A binder for immunity protein 53 of a polymorphic toxin system from Streptosporangiaceae had to accommodate a chemically mixed site. Aliphatic and aromatic side chains lay among glutamines, charged residues and exposed backbone, so the problem was to cover the nonpolar surface without leaving buried polar groups unpaired.

Target sequence: MPVPPKQLKSLVEDEVDSHAYKHWPQLGEVTVRWRGSYGYLTGHWDDDEDDTGFPLARIEYLGSPEMWTFAIYQPSSDSYQESVLLNGRPVGTPNEALDCACTIHLAQTDDHTR

Starting minibinder, 64 residues: RTGEEFLKKDYPFAFRNLKKLVKEEGDDSKEEVDAFAAFIRLQGFDEQADALLKAREELLKEFN

Here is the predicted structure of the unmutated complex.
């Protein structure tokens, strides 16, 4: 299984956090933890009253910077549920995976003005 | 085991957003919530989808 290069890991970390800032403003920060081919996206509130991050998604590098499978965190089973994009594709970018996970966990569509 | 209790425990941000939507739009929230529930169910999150629909009904009664 391909492992994402260090430079790609850093790029993805910056891209998903920047994307979350623009599109999911109720999240204070999105971070990524890497393990082999997997990246684990965790959401954090910007408010210091809630200090818990919560798991959002797991992405899997397929050997191309634009090609990742993904799974969305399911709290009731403490596991990741393999998922598809809104268009039905099982492969996409880390930002597309973030959008799917946030739609489920926030029960909200992407809101540029909020 | 209400829809609200399920969401508050496992999907607290979804609960907060649903509560805001129902408070602001009342009955007009149905189409949007139904669409979210359908998307959530297609992803395999059946319990969350059920809880979302149930919590909307519960919140409507509370805000009435």
């Amino acid at each position: 299984m391909p492992v994402p290069p260090k430079q790609l890991k850093s790029l993805v970390e910056d891209e998903v956090d920047s994307h979350a800032y623009k599109h999911w403003p109720q999240l204070g920060e999105v971070t990524v933890r890497w393990r082999g081919s997997y990246g684990y996206l965790t959401g954090h509130w910007d408010d210091d009253e809630d200090d818990t991050g919560f798991p959002l998604a797991r992405i899997e590098y397929l050997g191309s910077p634009e090609m990742w499978t993904f799974a969305i965190y399911q709290p009731s089973s403490d596991s990741y549920q393999e998922s598809v994009l809104l268009n039905g594709r099982p492969v996409g970018t880390p930002n597309e995976a973030l959008d799917c996970a946030c739609t489920i966990h926030l029960a909200q569509t992407d809101d540029h003005t909020r | 085991r209400t829809g609200e209790e399920f969401l508050k425990k496992d999907y607290p941000f979804a609960f907060r957003n649903l509560k805001k939507l129902v408070k602001e739009e009342g009955d007009d929230s149905k189409e949007e919530v139904d669409a979210f529930a359908a998307f959530i169910r297609l992803q395999g999150f059946d319990e969350q989808a059920d809880a979302l629909l149930k919590a909307r009904e519960e919140l409507l009664k509370e805000f009435n």

The effect of each mutation was inferred from a predicted complex, so structures and outcomes alike were computed, not measured. Each variant was built on and compared with the template, meaning the best design up to that point.

## Variant 1: F39V

F39V was expected to help, and the variant became the template. In helix 3 of the binder, Phe39 had rested against target Leu86, Thr103 and Ile104, whereas valine only grazed the first two. Elsewhere, binder Arg16 gained a salt bridge to target Asp47. Removing the ring may have let the binder settle more favorably, despite the reduced local packing.

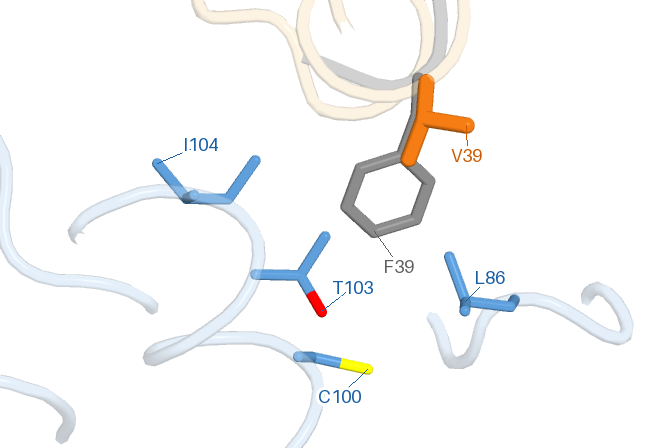
F39V near target Leu86, Thr103 and Ile104, with the old side chain gray, the new one orange and target residues blue. Dashes in these pictures mark polar contacts in a single prediction; the discussion ignores those that don't recur across predictions.

## Variant 2: N17L

N17L was expected to hurt and was not kept. From helix 2, binder Asn17 had hydrogen-bonded to target Gln26, Gln108 and the backbone of Leu106. The variant could not be placed reliably on the target. Leucine, though similar in size, lacked the amide needed for those bonds, which probably accounted for the loss.

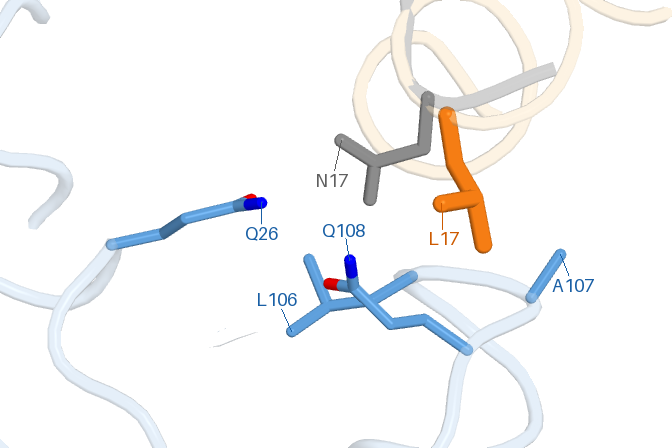
N17L overlaid on the template's pose, beside target Gln26, Leu106 and Gln108.

## Variant 3: F13L and V39D

Together, F13L and V39D were expected to hurt greatly, and the template stayed as it was. Binder Phe13, in helix 2, had lain against target Trp45 and Leu106, while Val39 made only marginal contact. No dependable binding geometry emerged. Lost aromatic packing was one plausible cause, but this variant alone could not separate it from the new charge.

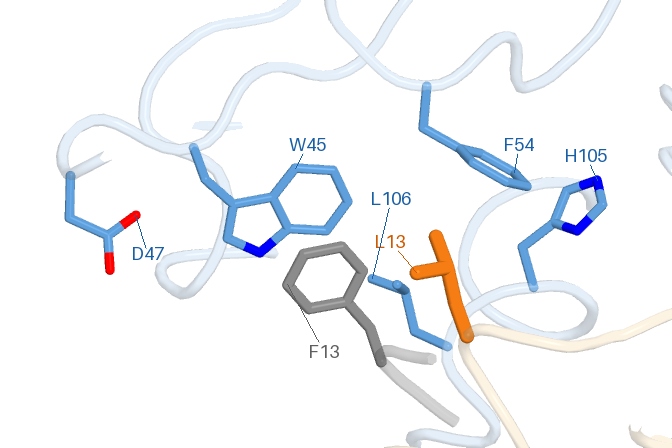
F13L with target Trp45, Phe54 and Leu106.

## Variant 4: F36A and V39D

Pairing F36A with V39D was expected to help, and both helix 3 mutations were carried forward. Binder Phe36 had spanned target Ala107, Gln108 and Thr109. Alanine touched only Gln108, and binder Asp39 met target Leu86. Binder Tyr11, Phe13 and Ile40 gained contacts with target Gln74, Phe54 and Thr103, respectively, while contacts with target Pro75 and Val84 were lost.

Neither mutation could be credited alone. However, the tolerance of aspartate here pointed to F13L as the likelier liability in variant 3.

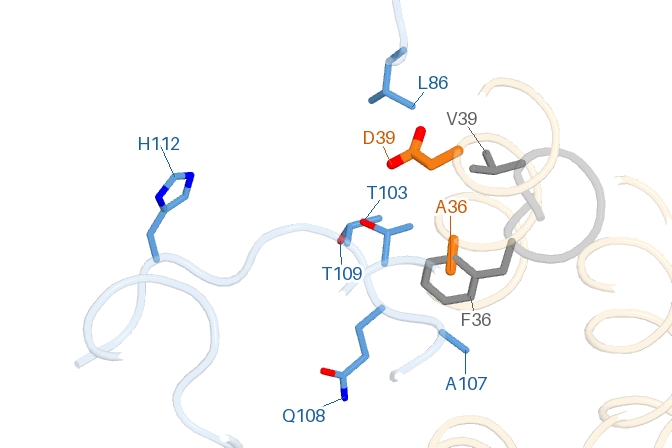
F36A and V39D near target Leu86, Ala107, Gln108 and Thr109.

## Variant 5: Q48E

Q48E was expected to help substantially and entered the template. In helix 4, binder Gln48 had hydrogen-bonded to the backbone of target Ile104, whereas glutamate bonded to target Gln74. Binder Tyr11 gave up its own bond to Gln74 and, along with Asp10, returned to target Pro75. Binder Gln43 also shifted toward target Leu86. The carboxylate, a good hydrogen-bond acceptor, may have been a better partner for the target amide.

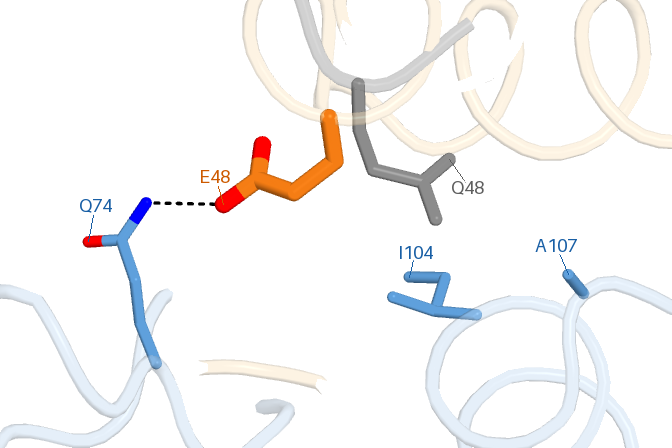
Q48E beside target Gln74, Ile104 and Ala107.

## Variant 6: L52F

The helix 4 mutation L52F was expected to hurt and was dropped. Both leucine and phenylalanine touched target Ala107, so the ring reached no new partner. Meanwhile, binder Ala36 lost contact with target Gln108, and binder Ile40 with target Thr103. The added bulk may have nudged helix 3 away from the surface.

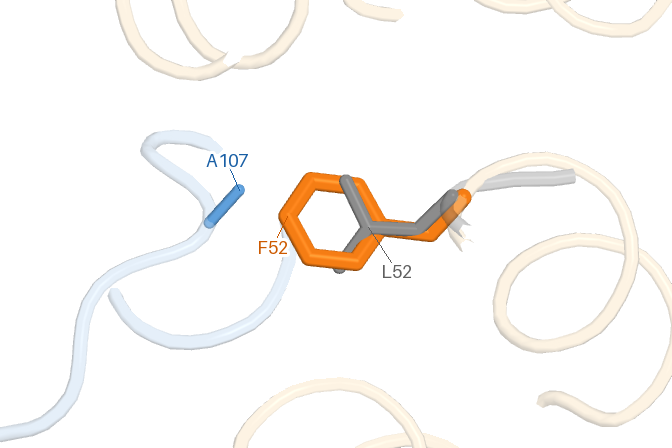
L52F next to target Ala107.

## Variant 7: L42R and F45Q

L42R with F45Q was expected to hurt severely, and neither was retained. Binder position 42, in helix 3, still touched target Leu86 as arginine. In the following loop, binder Phe45 had contacted target Ile72, Gln81 and Ile104, but glutamine reached only Ile104. The backbone bond from binder Gly44 to target Gln81 also disappeared. Loss of the ring seemed the likelier cause, although it was not isolated.

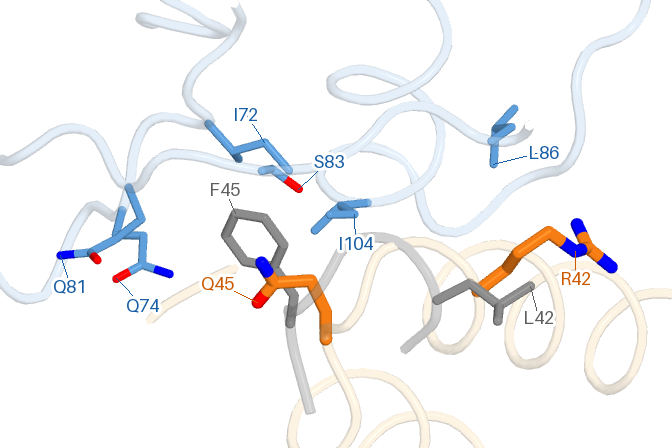
F45Q and L42R among target Ile72, Gln81, Leu86 and Ile104.

## Variant 8: D39F and E48Q

Restoring two starting residues through D39F and E48Q was expected to hurt greatly, so the template was unchanged. In that template, binder Asp39 formed a salt bridge with target Arg114. Phenylalanine exchanged this for broader packing on target Leu86, Cys100, Thr103 and Ile104, while binder Gln48 left target Gln74 for the Ile104 backbone. The extra nonpolar contact apparently did not make up for the lost polar pairings, and the outcome agreed with variants 1 and 5.

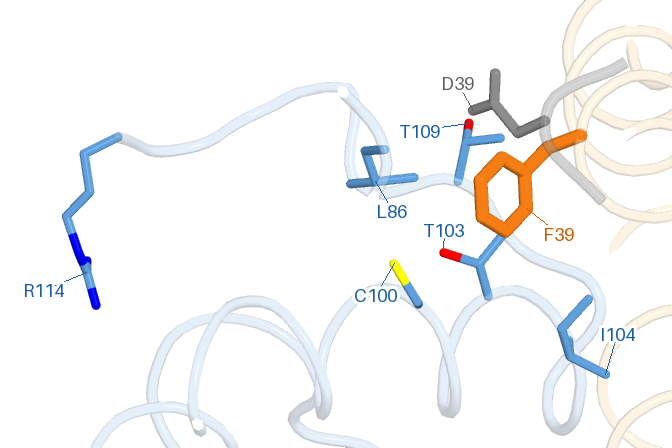
D39F with target Leu86, Thr103, Ile104 and Arg114.

## Variant 9: A14R

A14R was expected to hurt badly and was discarded. Binder Ala14, in helix 2, had formed a main-chain hydrogen bond with target His105 and nestled against Leu106 and Ala107. Arginine kept that bond and added one to the backbone of target Thr103, but lost Leu106. Binder Ile40, Leu42 and Leu52 each lost a contact as well, suggesting that a long side chain at this close approach disturbed the surrounding fit.

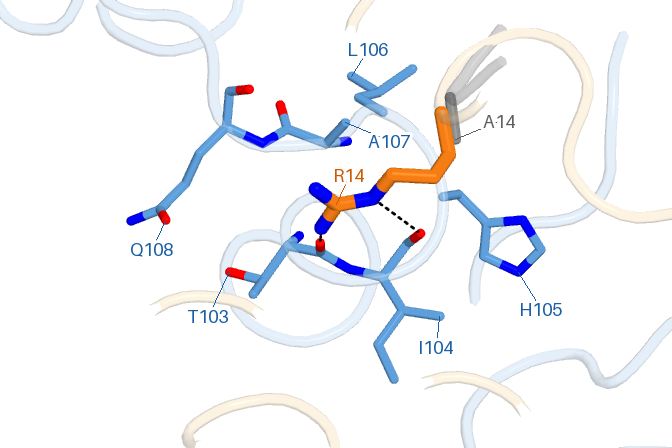
A14R beside target Thr103, His105, Leu106 and Ala107.

## Variant 10: F45I and L52Y

The combination of F45I and L52Y was expected to hurt greatly and was not adopted. Binder Phe45 had covered target Ile72, Gln81 and Ile104, and binder Leu52 had met target Ala107. The new complex was too uncertain for its contacts to be read. Either mutation could have contributed, given the earlier results with a ring removed at 45 or added at 52.

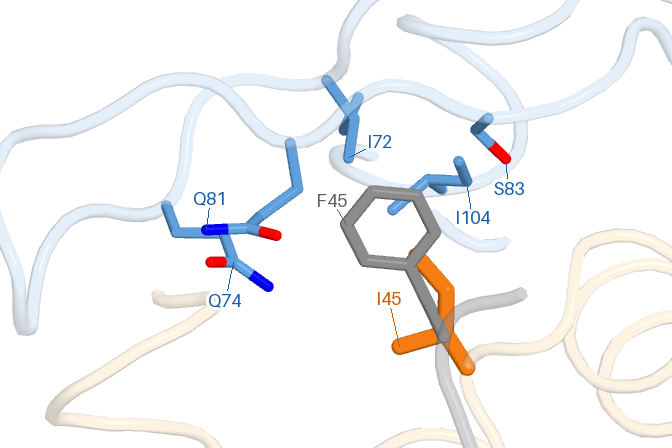
F45I near target Ile72, Gln81 and Ile104.

## Variant 11: I40L and F45Y

I40L and F45Y were jointly expected to hurt severely, leaving the template in place. Binder Ile40, in helix 3, had sat against target Thr103 and Ile104, sharing the latter with binder Phe45. Without a trustworthy placement, contacts could not explain the result. Altered branching or an added hydroxyl might have been enough to spoil a close fit.

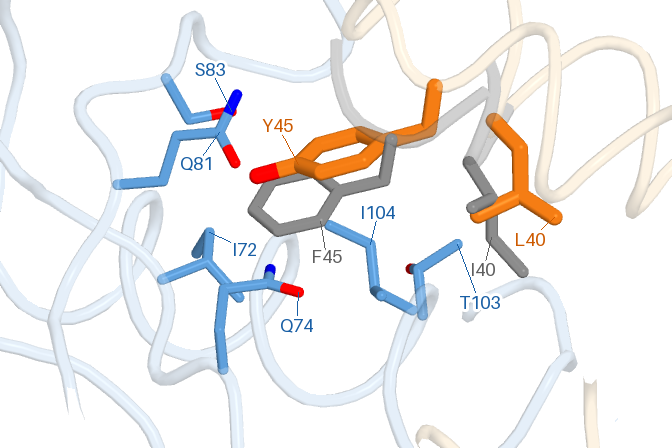
F45Y and I40L with target Ile72, Gln81, Thr103 and Ile104.

## Variant 12: Q43F and D46S

Q43F with D46S was expected to help, and this variant became the template. In helix 3, binder Phe43 preserved the backbone bond to target Ser83 and the contacts with Leu86 and Cys100. It gave up glutamine's bond to the Cys100 backbone but extended onto target Thr103 and Ile104. Binder Phe45 also gained contact with target Gln74.

Binder position 46, in helix 4, had no persistent target contact before or after. Fuller nonpolar coverage at 43 was therefore a plausible explanation, although an indirect effect of serine could not be excluded.

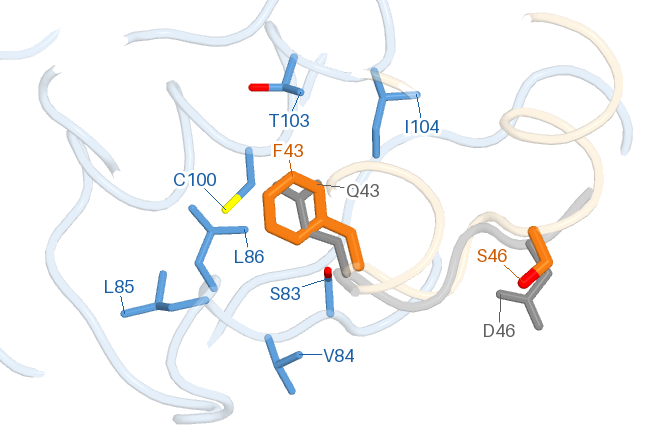
Q43F and D46S, shown with target Ser83, Leu86, Cys100, Thr103 and Ile104.

## Variant 13: F45I

On its own, F45I was expected to hurt greatly, and phenylalanine was retained. The binder's ring had reached target Ile72, Gln74, Gln81 and Ile104, of which isoleucine kept only the last. Binder Asp10 and Tyr11 also left target Pro75, and new contacts elsewhere did not compensate. This single mutation suggested that the position needed the reach and flat shape of the ring as well as its hydrophobicity.

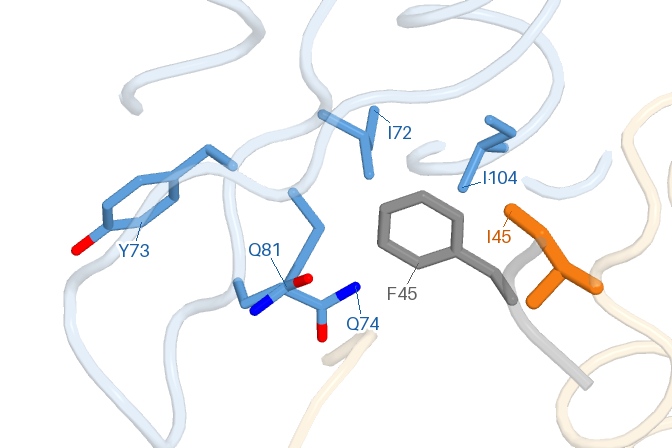
F45I among target Ile72, Gln74, Gln81 and Ile104.

## Variant 14: F13N and D39E

Introducing F13N and D39E was expected to hurt badly, and both were dropped. Binder Phe13 had leaned on target Trp45 and Phe54, and binder Asp39 had paired with target Arg114. The variant's position on the target was unresolved. Because glutamate preserved the charge, suspicion fell more on the lost ring, as in variant 3, though the longer acid may also have mattered.

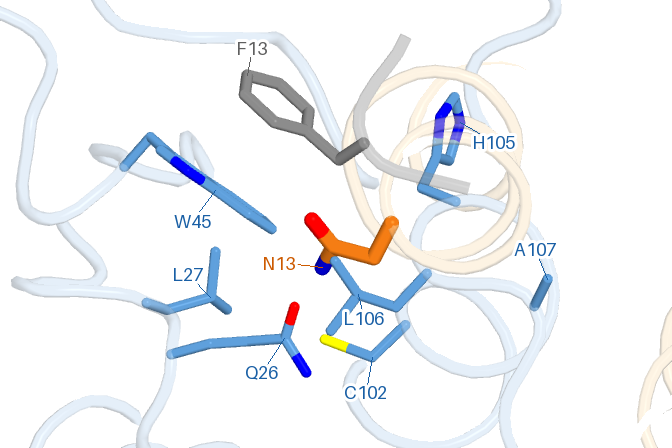
F13N overlaid on the template's pose, near target Trp45, His105 and Leu106.

## Variant 15: D39L and F43R

D39L plus F43R was expected to hurt severely and was not carried forward. No reliable arrangement of the complex was obtained. Leucine could not replace the salt bridge from binder Asp39 to target Arg114, and arginine put a charge where binder Phe43 had covered a largely nonpolar patch. Either mismatch could have been responsible.

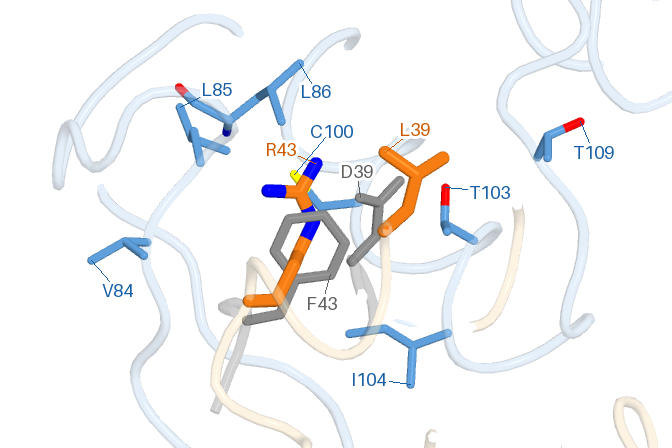
F43R and D39L with target Leu86, Cys100, Thr103 and Ile104.

## Variant 16: A14H and I40L

As a pair, A14H and I40L were expected to hurt greatly, and the template stood. Binder Ala14 had fitted closely against target His105 to Ala107, and binder Ile40 against target Thr103 and Ile104. The new contacts could not be assigned with confidence. Histidine may have crowded the target backbone, but I40L, never tested alone, remained a possible cause.

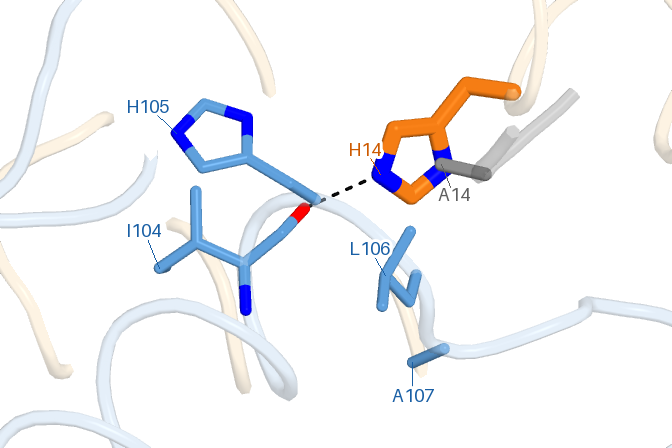
A14H beside target His105, Leu106 and Ala107.

## Final design and target preferences

The best design was variant 12, which carried F36A, F39D, Q43F, D46S and Q48E relative to the start. Its interface was modelled with confidence and predicted to be far better than the original.

Final sequence: RTGEEFLKKDYPFAFRNLKKLVKEEGDDSKEEVDAAAADIRLFGFSEEADALLKAREELLKEFN

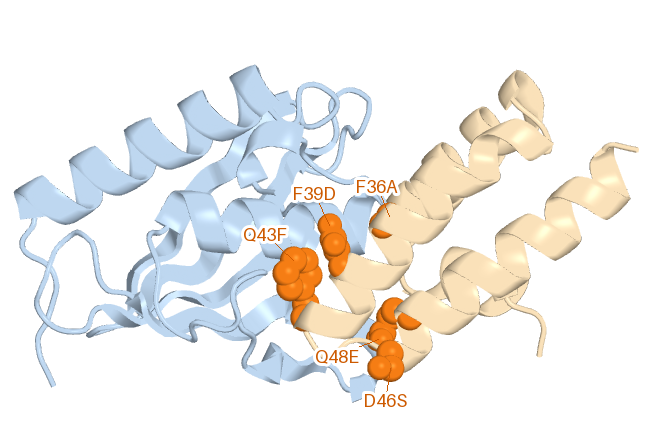
The final complex, with the target pale blue, the binder pale orange and side chains that differ from the start as orange spheres.

The predictions favored a binder with phenylalanine at three positions: 13 against target Trp45 and Phe54, 43 over target Leu86, Cys100, Thr103 and Ile104, and 45 against target Ile72, Gln74, Gln81 and Ile104. Only position 45 was tested in isolation. Around these rings they favored matched polar groups, with binder Glu48 at target Gln74 and binder Asn17 at target Gln26 and the Leu106 backbone. Binder Asp39 and Arg16 supplied modelled salt bridges to target Arg114 and Asp47, respectively.

Elsewhere on the binder, the preferred design had alanine at 14 and 36 and kept the aliphatic Ile40 and Leu52. The predictions argued against bulk at 14, rings at 39 or 52, leucine at 17 and replacement of Phe45. On the weaker evidence of paired mutations, they also disfavored losing Phe13 or placing arginine at 43.